# Designing a minibinder against the terminase small subunit

Target, the terminase small subunit: MTRQERQFCCNYVSSGNSTQAAVLAGCKEDPETWGENLLCREDIADEIARLLVIRKKTVSSMAVTGYKKLAFGGIGDAVSLLYMENPDVEKLKNMDLYCVSEIRRPKEGAMEIKFFDRLKALEKLEAGSLEDNGAVSFFEALNRGASAVNNSGSRQERTEIEYGGD

Starting binder, 69 residues in four helices: SAYDMMLFIIIEYGMDDLRDEILDVIENGDKELGEEKAKEFLDKLKLISERDPKAAQDAKNLVAQIHAD

Predicted structure:
Amino acid sequence: MTRQERQFCCNYVSSGNSTQAAVLAGCKEDPETWGENLLCREDIADEIARLLVIRKKTVSSMAVTGYKKLAFGGIGDAVSLLYMENPDVEKLKNMDLYCVSEIRRPKEGAMEIKFFDRLKALEKLEAGSLEDNGAVSFFEALNRGASAVNNSGSRQERTEIEYGGD
Amino acid sequence: SAYDMMLFIIIEYGMDDLRDEILDVIENGDKELGEEKAKEFLDKLKLISERDPKAAQDAKNLVAQIHAD
């Protein structure tokens, strides 16, 4: 299996579209036929099947990360939203609203913000039903260390933004 | 997703052995190895990014996606 064929497998698992997967893998001539012929190969099918299983586990590890964000995340951005008169889309995109379950703005009333149940998130984590595993530890370490990769574009290190890698 | 971008980068820049180790860590769940492989991936990405402008752009896109996820 070539590198181009491996790219096809990843692209196909992501999109489910063999022609698009072939184009994204760099196939310039007849990507529809090229992609369809690849799907008939046993080694391609085996790789796709493996990647689908692992993608499911990635989603499960994100659930653990999500409960950690609910359990330990801050609400400062959400609270600041109550005091903004006309928030624009760009400000909203940069806010951490992960813990927010509902926002209401009645015609004649104060804005109402509801949060997900932090205690329930803590209970799920404490019970061990969403235990840390290799996938969770991998993505958490990736998140912690990611800023160092593109740090050359930063004007200076922010104060102690990063605690260092674990 | 950051996962999809990571796999693209691994394949594009010839990190095939690390790819298999990362997929195995995600599948089989060793916590200590998970941290080790994440650090190894980021170290290799940084080195390649210093020598290849295309890799530098791909790395910036990945970091942005990691923070968006």

The site is mostly helical. It spans the target's Arg3 to Ser14, the stretch from Glu47 to Met62, and a segment from Asp132 to Asn151 that displays the hydrophobic Phe138, Phe139 and Leu142. All structures and binding outcomes here are computed, not measured. Each step makes one change to the baseline, the best design so far.

## 1. Y3H

The binder's Tyr3, in helix 1, rests on the target's Ile54, Arg55, Thr58 and Phe139. Which binds more strongly, Y3H or the baseline?

Prediction: Neither; they look equivalent, so Tyr3 stays. Histidine keeps Arg55 and Thr58 but loses the two hydrophobic partners, suggesting that a smaller ring covers enough of this patch.

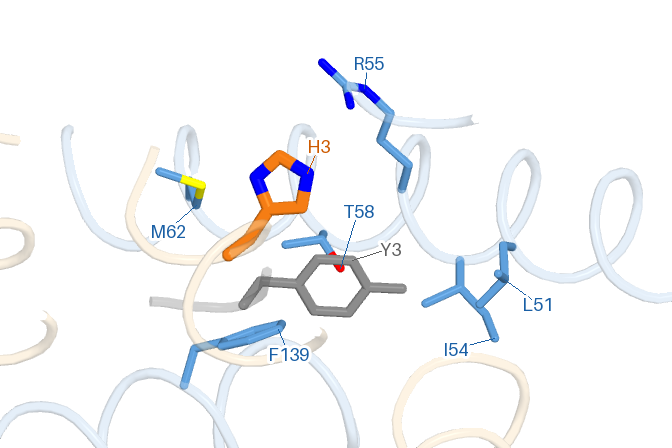
Y3H near the target's Ile54, Arg55, Thr58 and Phe139, with the old side chain gray, the new one orange and target residues blue. Here and below, any dashes link polar atoms that lie close in one sampled model; the text follows the consensus of the predictions, so the two can differ.

## 2. K31Y

The binder's Lys31, in helix 3, lies against the target's Asp132, Asn133 and Ser137, with a backbone hydrogen bond to Ser137. Is binding preserved, improved or reduced after K31Y?

Prediction: Greatly reduced, and Lys31 stays. The variant has no reliable placement on the target. A rigid, neutral ring probably suits this polar spot less than a flexible, positive chain.

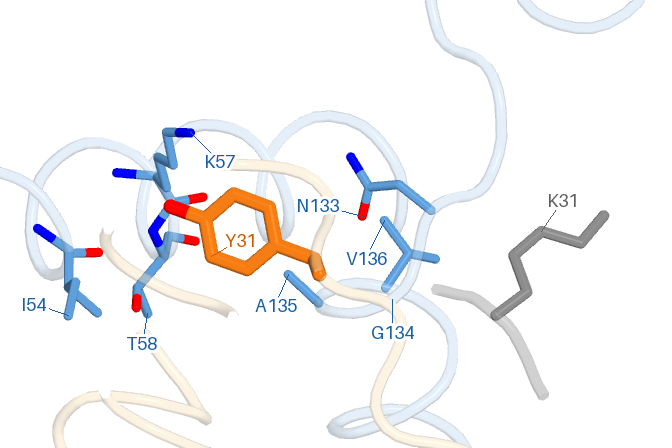
K31Y overlaid on the baseline pose, near the target's Asn133, Gly134 and Ala135.

## 3. L47E

The binder's Leu47, in helix 3, has no consistent contact with the target. Is L47E better, worse or a tie?

Prediction: A tie, so Leu47 remains. Glutamate also stays clear of the target, which may explain the tolerance, although a few binder contacts with the target's Ala146 and Val149 drop away.

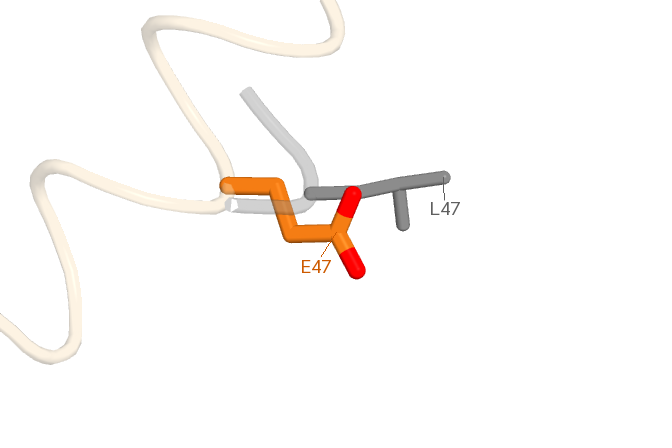
L47E, with no target residue close enough to show.

## 4. K31E

K31E reverses the charge of the binder lysine beside the target's Asp132, Asn133 and Ser137. Would binding suffer?

Prediction: Yes, severely, and the change is dropped. No dependable pose emerges. Glutamate may repel Asp132, but neutral tyrosine fares badly too, so losing the lysine is the likelier common cause.

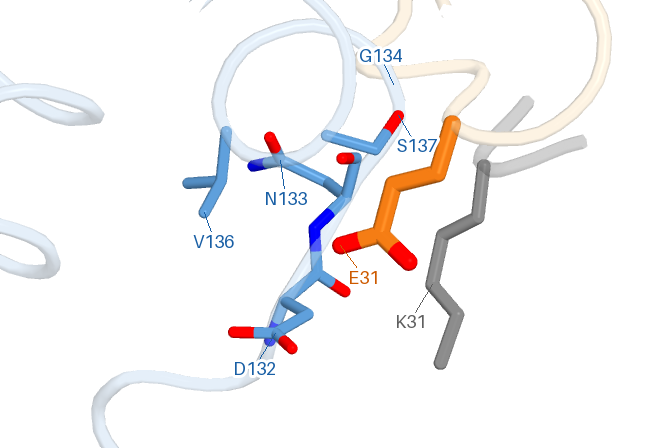
K31E overlaid on the baseline pose, beside the target's Asp132, Asn133 and Ser137.

## 5. F8P

The binder's Phe8, in helix 1, leans on the target's Gln7. Does F8P favour or disfavour binding?

Prediction: It favours binding, and Pro8 enters the baseline. Proline touches the target's Cys10 and has a backbone hydrogen bond with Gln7, while the binder's Ile66 gains one with the target's Asn143. Proline often disrupts helices, but here its compact ring may let the binder settle more snugly.

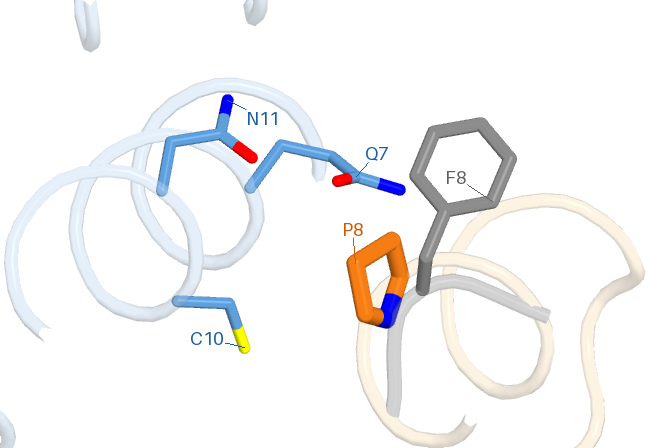
F8P beside the target's Gln7, Cys10 and Asn11.

## 6. D4N

The binder's Asp4, in helix 1, touches the target's Ser14 and forms a salt bridge with its Arg55. If only improvements are worth making, does D4N qualify?

Prediction: It doesn't; binding falls steeply, and Asp4 stays. The model cannot place the variant with confidence. Asparagine has nearly the same shape but no charge, which points to the salt bridge as the important loss.

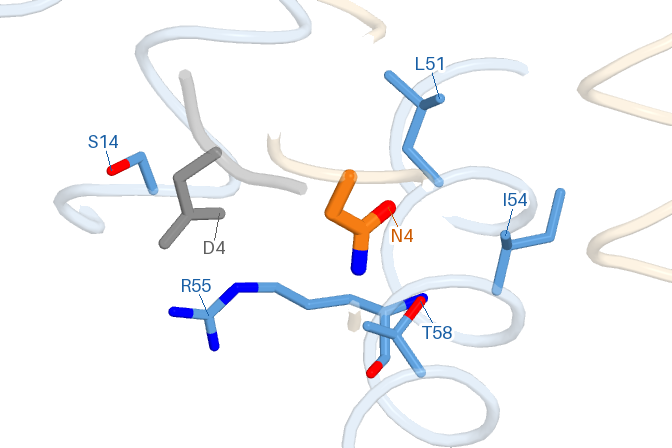
D4N overlaid on the baseline pose, near the target's Ser14 and Arg55.

## 7. L33R

The binder's Leu33, in helix 3, makes no lasting contact with the target. How does L33R rank against the baseline?

Prediction: The variant appears stronger, and Arg33 is carried forward with Pro8. Arginine has no steady target partner either. Elsewhere, the binder's Ile26 and Lys46 reach the target's Thr58 and Val149, respectively. The effect seems indirect, and the contacts leave its cause unclear.

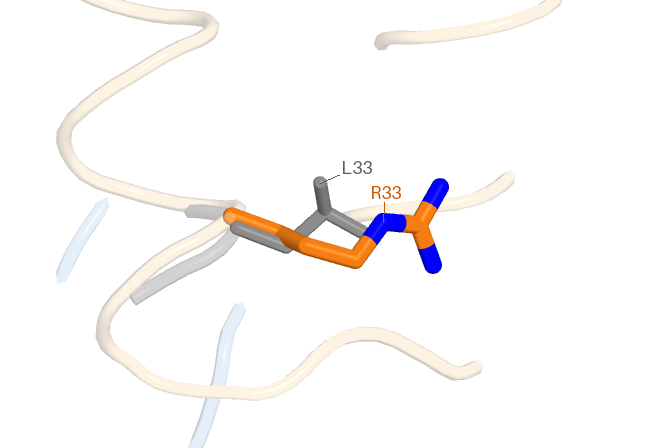
L33R, with no target residue near enough to be drawn.

## 8. K37E

The binder's Lys37, in helix 3, lies against the target's Phe138. Does K37E preserve, improve or reduce binding?

Prediction: It reduces binding sharply, so Lys37 is kept. The docking becomes uncertain. Lysine's long aliphatic stem and positive tip suit an aromatic neighbour, whereas a shorter, negative side chain probably does not.

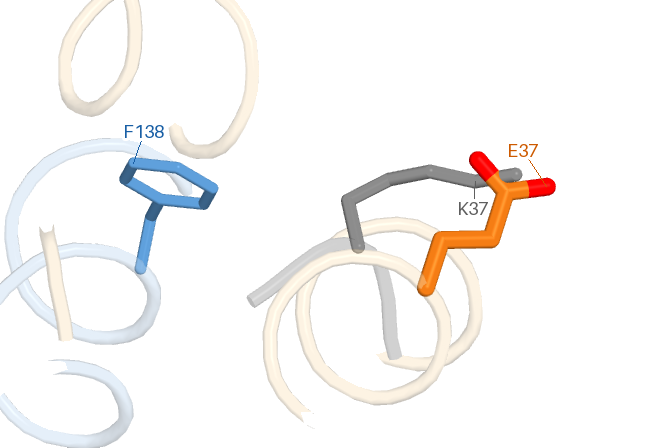
K37E overlaid on the baseline pose, next to the target's Phe138.

## 9. I66Q

The binder's Ile66, in helix 4, meets the target's Leu142, Asn143 and Ala146, with a backbone hydrogen bond to Asn143. Which tag fits I66Q: better, worse or tie?

Prediction: Worse, by a wide margin, and Ile66 stays. Glutamine only grazes Asn143, the binder shifts, and its Leu42 loses the target's Ala146 and Val149. Hydrophobic packing here probably steadies this end of the interface.

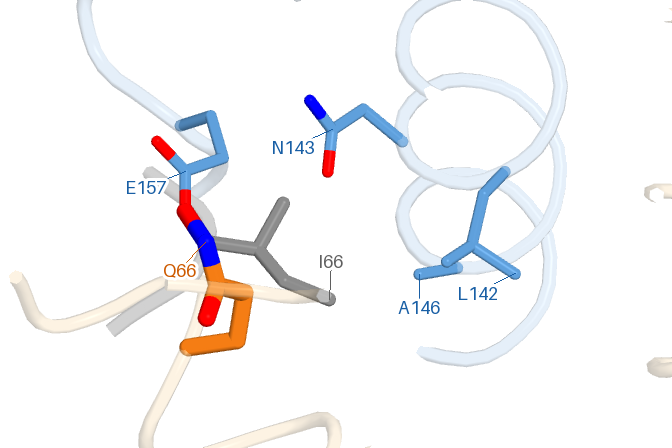
I66Q near the target's Leu142, Asn143 and Ala146.

## 10. D69L

The binder's last residue, Asp69, lies just beyond helix 4 and touches the target's Met62. Would D69L hurt binding?

Prediction: Yes, binding would suffer, so Asp69 remains. Leucine still touches Met62, but salt bridges from the binder's Glu27 and Lys31 to the target's Arg50 and Asp132 disappear. The local contact does not explain this loss.

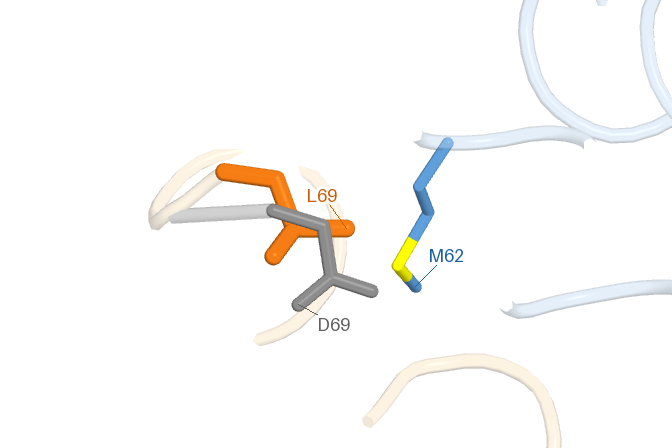
D69L beside the target's Met62.

## 11. D69E

D69E lengthens the binder's acidic side chain next to the target's Met62. Does that favour or disfavour binding?

Prediction: It does neither, and the baseline stands. Glutamate keeps the Met62 contact. The binder's His67 reaches the target's Ala146, as it also does with leucine. Together, the two changes suggest that this exposed end prefers an acidic or polar residue.

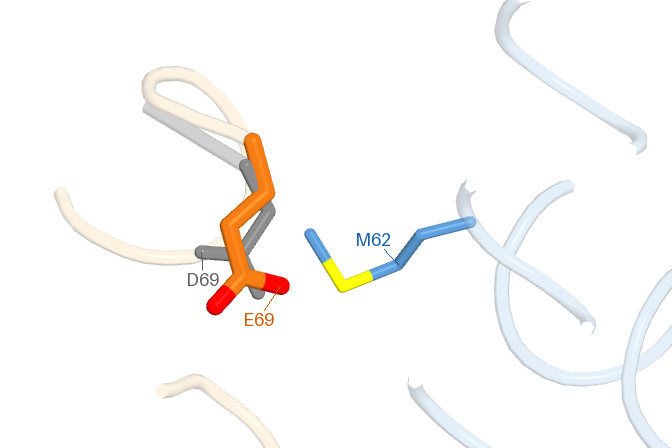
D69E beside the target's Met62.

## 12. L42I

The binder's Leu42, in helix 3, covers the target's Leu142, Gly145, Ala146 and Val149. On a budget reserved for improvements, does L42I qualify?

Prediction: It doesn't; binding is flat, and Leu42 stays. Isoleucine holds Leu142 and Gly145 while giving up the other two. Keeping a hydrophobic group against Leu142 may be what matters most.

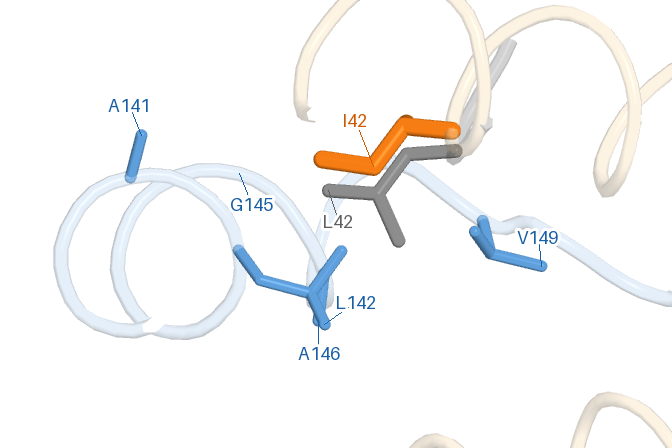
L42I near the target's Leu142, Gly145, Ala146 and Val149.

## 13. R19Y

The binder's Arg19, in helix 2, forms a salt bridge with the target's Glu47. Which is the stronger binder, R19Y or the baseline?

Prediction: They look equivalent, so Arg19 is retained. Tyrosine hydrogen-bonds to Glu47 and rests on the target's Arg6 and Cys10, while nearby salt bridges rearrange. The added contacts plausibly offset the lost charge pair.

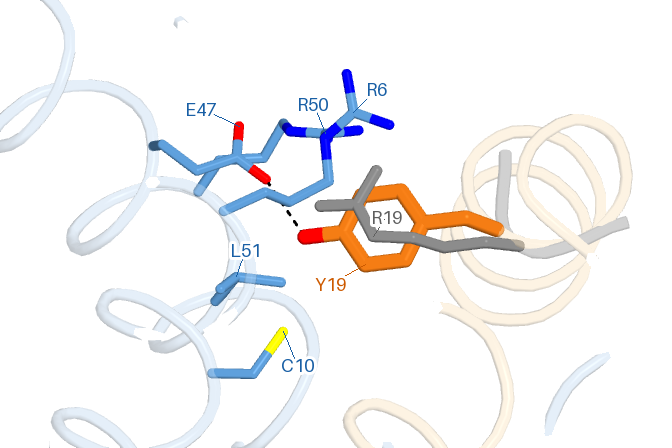
R19Y among the target's Arg6, Cys10 and Glu47.

## 14. D4A

D4A trims the binder aspartate that meets the target's Ser14 and Arg55 to a methyl group. Is binding preserved, improved or reduced?

Prediction: Heavily reduced, and the change is discarded. As with asparagine, no trustworthy pose is found. Both replacements remove the charge, strengthening the inference that Arg55 needs an acidic partner.

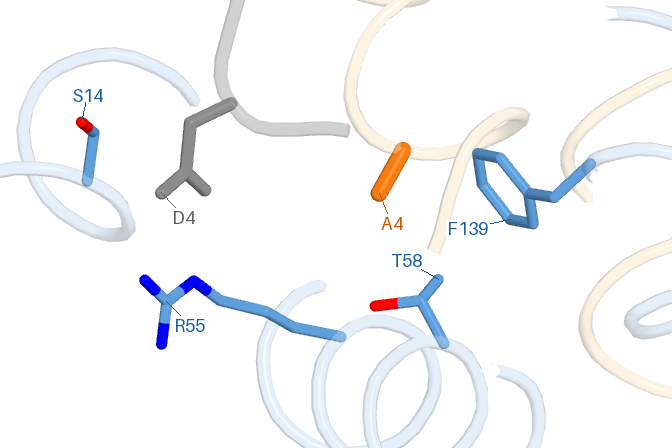
D4A overlaid on the baseline pose, near the target's Ser14 and Arg55.

## 15. G34Y

The binder's Gly34, in helix 3, only brushes the target's Gly134, Ser137 and Phe138. Does G34Y come out better, worse or tied?

Prediction: Much worse, so Gly34 stays. Tyrosine presses against all three, but the binder's Val25 loses the target's Gly134, and its Ile26 loses Thr58 and Ala135. The ring probably acts as a wedge, making its own contacts at its neighbours' expense.

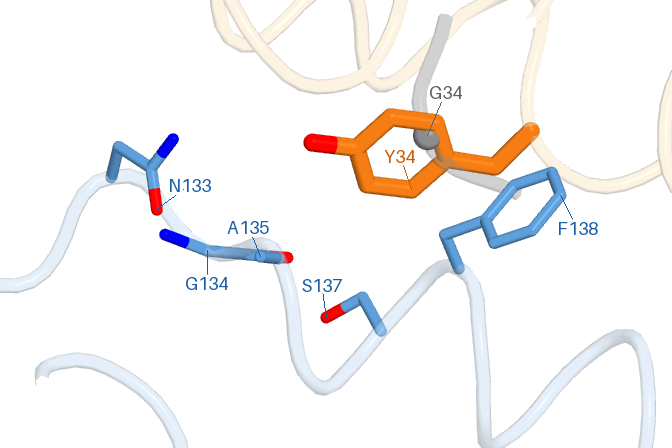
G34Y against the target's Gly134, Ser137 and Phe138.

## 16. I11M

The binder's Ile11, in helix 1, nestles against the target's Arg3, Arg6 and Gln7. Would binding suffer with I11M?

Prediction: Yes, a great deal, and Ile11 is kept. Methionine touches Arg6 and Gln7 and has a backbone hydrogen bond to Arg3. However, the binder's Asp4 and Pro8 lose the target's Ser14 and Cys10, respectively. The shorter, branched isoleucine may seat helix 1 more precisely.

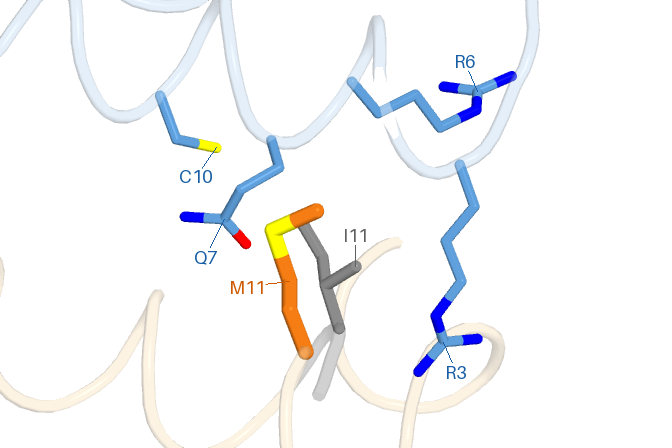
I11M beside the target's Arg3, Arg6 and Gln7.

## 17. I26D

The binder's Ile26, in helix 2, sits among the target's Ile54, Thr58, Ala135, Phe138 and Phe139. Does I26D favour or disfavour binding?

Prediction: It strongly disfavours binding, so Ile26 remains. The variant finds no convincing position. Burying a carboxylate in this largely nonpolar pocket would strip it of water without offering a compensating charge, a likely reason for the loss.

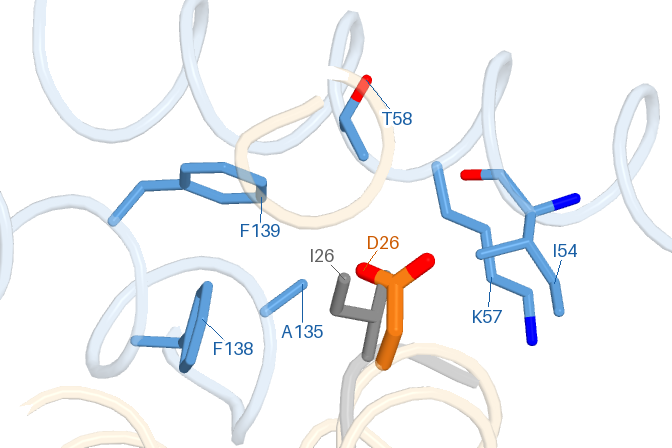
I26D overlaid on the baseline pose, among the target's Ile54, Ala135, Phe138 and Phe139.

## 18. A38Y

The binder's Ala38, in helix 3, fits against the target's Phe138, Ala141 and Leu142. If a change must improve binding to earn its place, does A38Y qualify?

Prediction: It doesn't; binding drops drastically, and Ala38 stays. The complex cannot be modelled with confidence. The helices probably approach too closely here to admit a ring, much as at the binder's Gly34 one turn earlier.

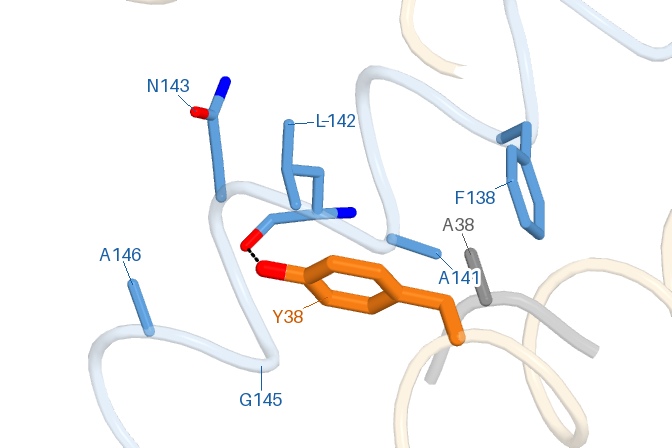
A38Y overlaid on the baseline pose, against the target's Phe138, Ala141 and Leu142.

## 19. P8E

The binder's Pro8, in helix 1, rests on the target's Cys10. Which binds more strongly, P8E or the baseline?

Prediction: The baseline, by far, so Pro8 is retained. Glutamate makes no steady target contact, and the binder's Tyr3 loses its hold on the target's Leu51, Ile54 and Arg55. Since proline also outperforms phenylalanine, its compact, rigid shape may help position helix 1.

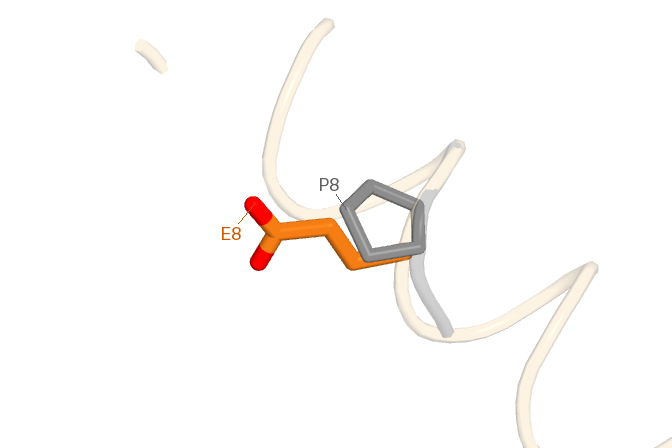
P8E with the baseline binder overlaid on the variant's pose, and no target residue close enough to show.

## The resulting design

The best design carries F8P+L33R and is predicted to bind far better than the starting binder, with a confidently modelled interface.

Final sequence: SAYDMMLPIIIEYGMDDLRDEILDVIENGDKERGEEKAKEFLDKLKLISERDPKAAQDAKNLVAQIHAD

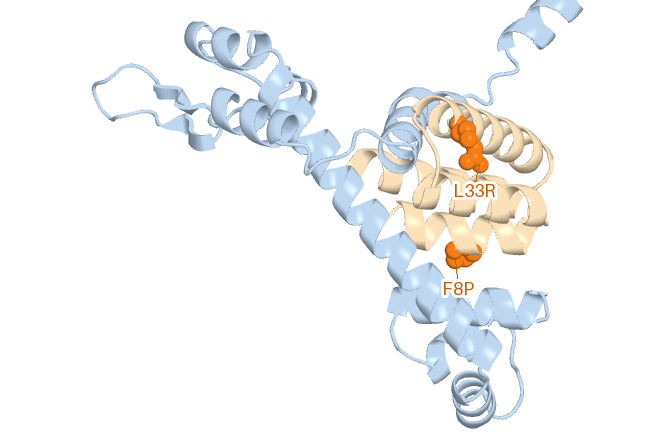
The final complex, with the target pale blue, the binder pale orange and the side chains changed by F8P+L33R as orange spheres.

## What does this target want from a binder?

The predictions favour a close hydrophobic fit. The binder's Ile26 fills the pocket lined by the target's Ile54, Phe138 and Phe139, while its Ile66 and Leu42 cover the target's Leu142. Polar replacements are best avoided at binder positions 26 and 66. Positions 34 and 38 appear to need small residues, because tyrosine at either is predicted to be very costly.

The modelled interface also favours particular charges on the binder: Asp4 opposite the target's Arg55, Lys31 beside its Asp132, and Lys37 against its Phe138. Along the target's first helix, the predictions prefer proline at binder position 8 and isoleucine over methionine at 11. Away from the contact surface, they prefer arginine to leucine at 33, for reasons that remain unclear.

The binder has some predicted latitude for histidine at 3, tyrosine at 19, isoleucine at 42 and glutamate at 47 or 69, though leucine at 69 is disfavoured. Overall, the predictions favour keeping the charged anchors and snug packing, and avoiding bulk that displaces neighbouring contacts.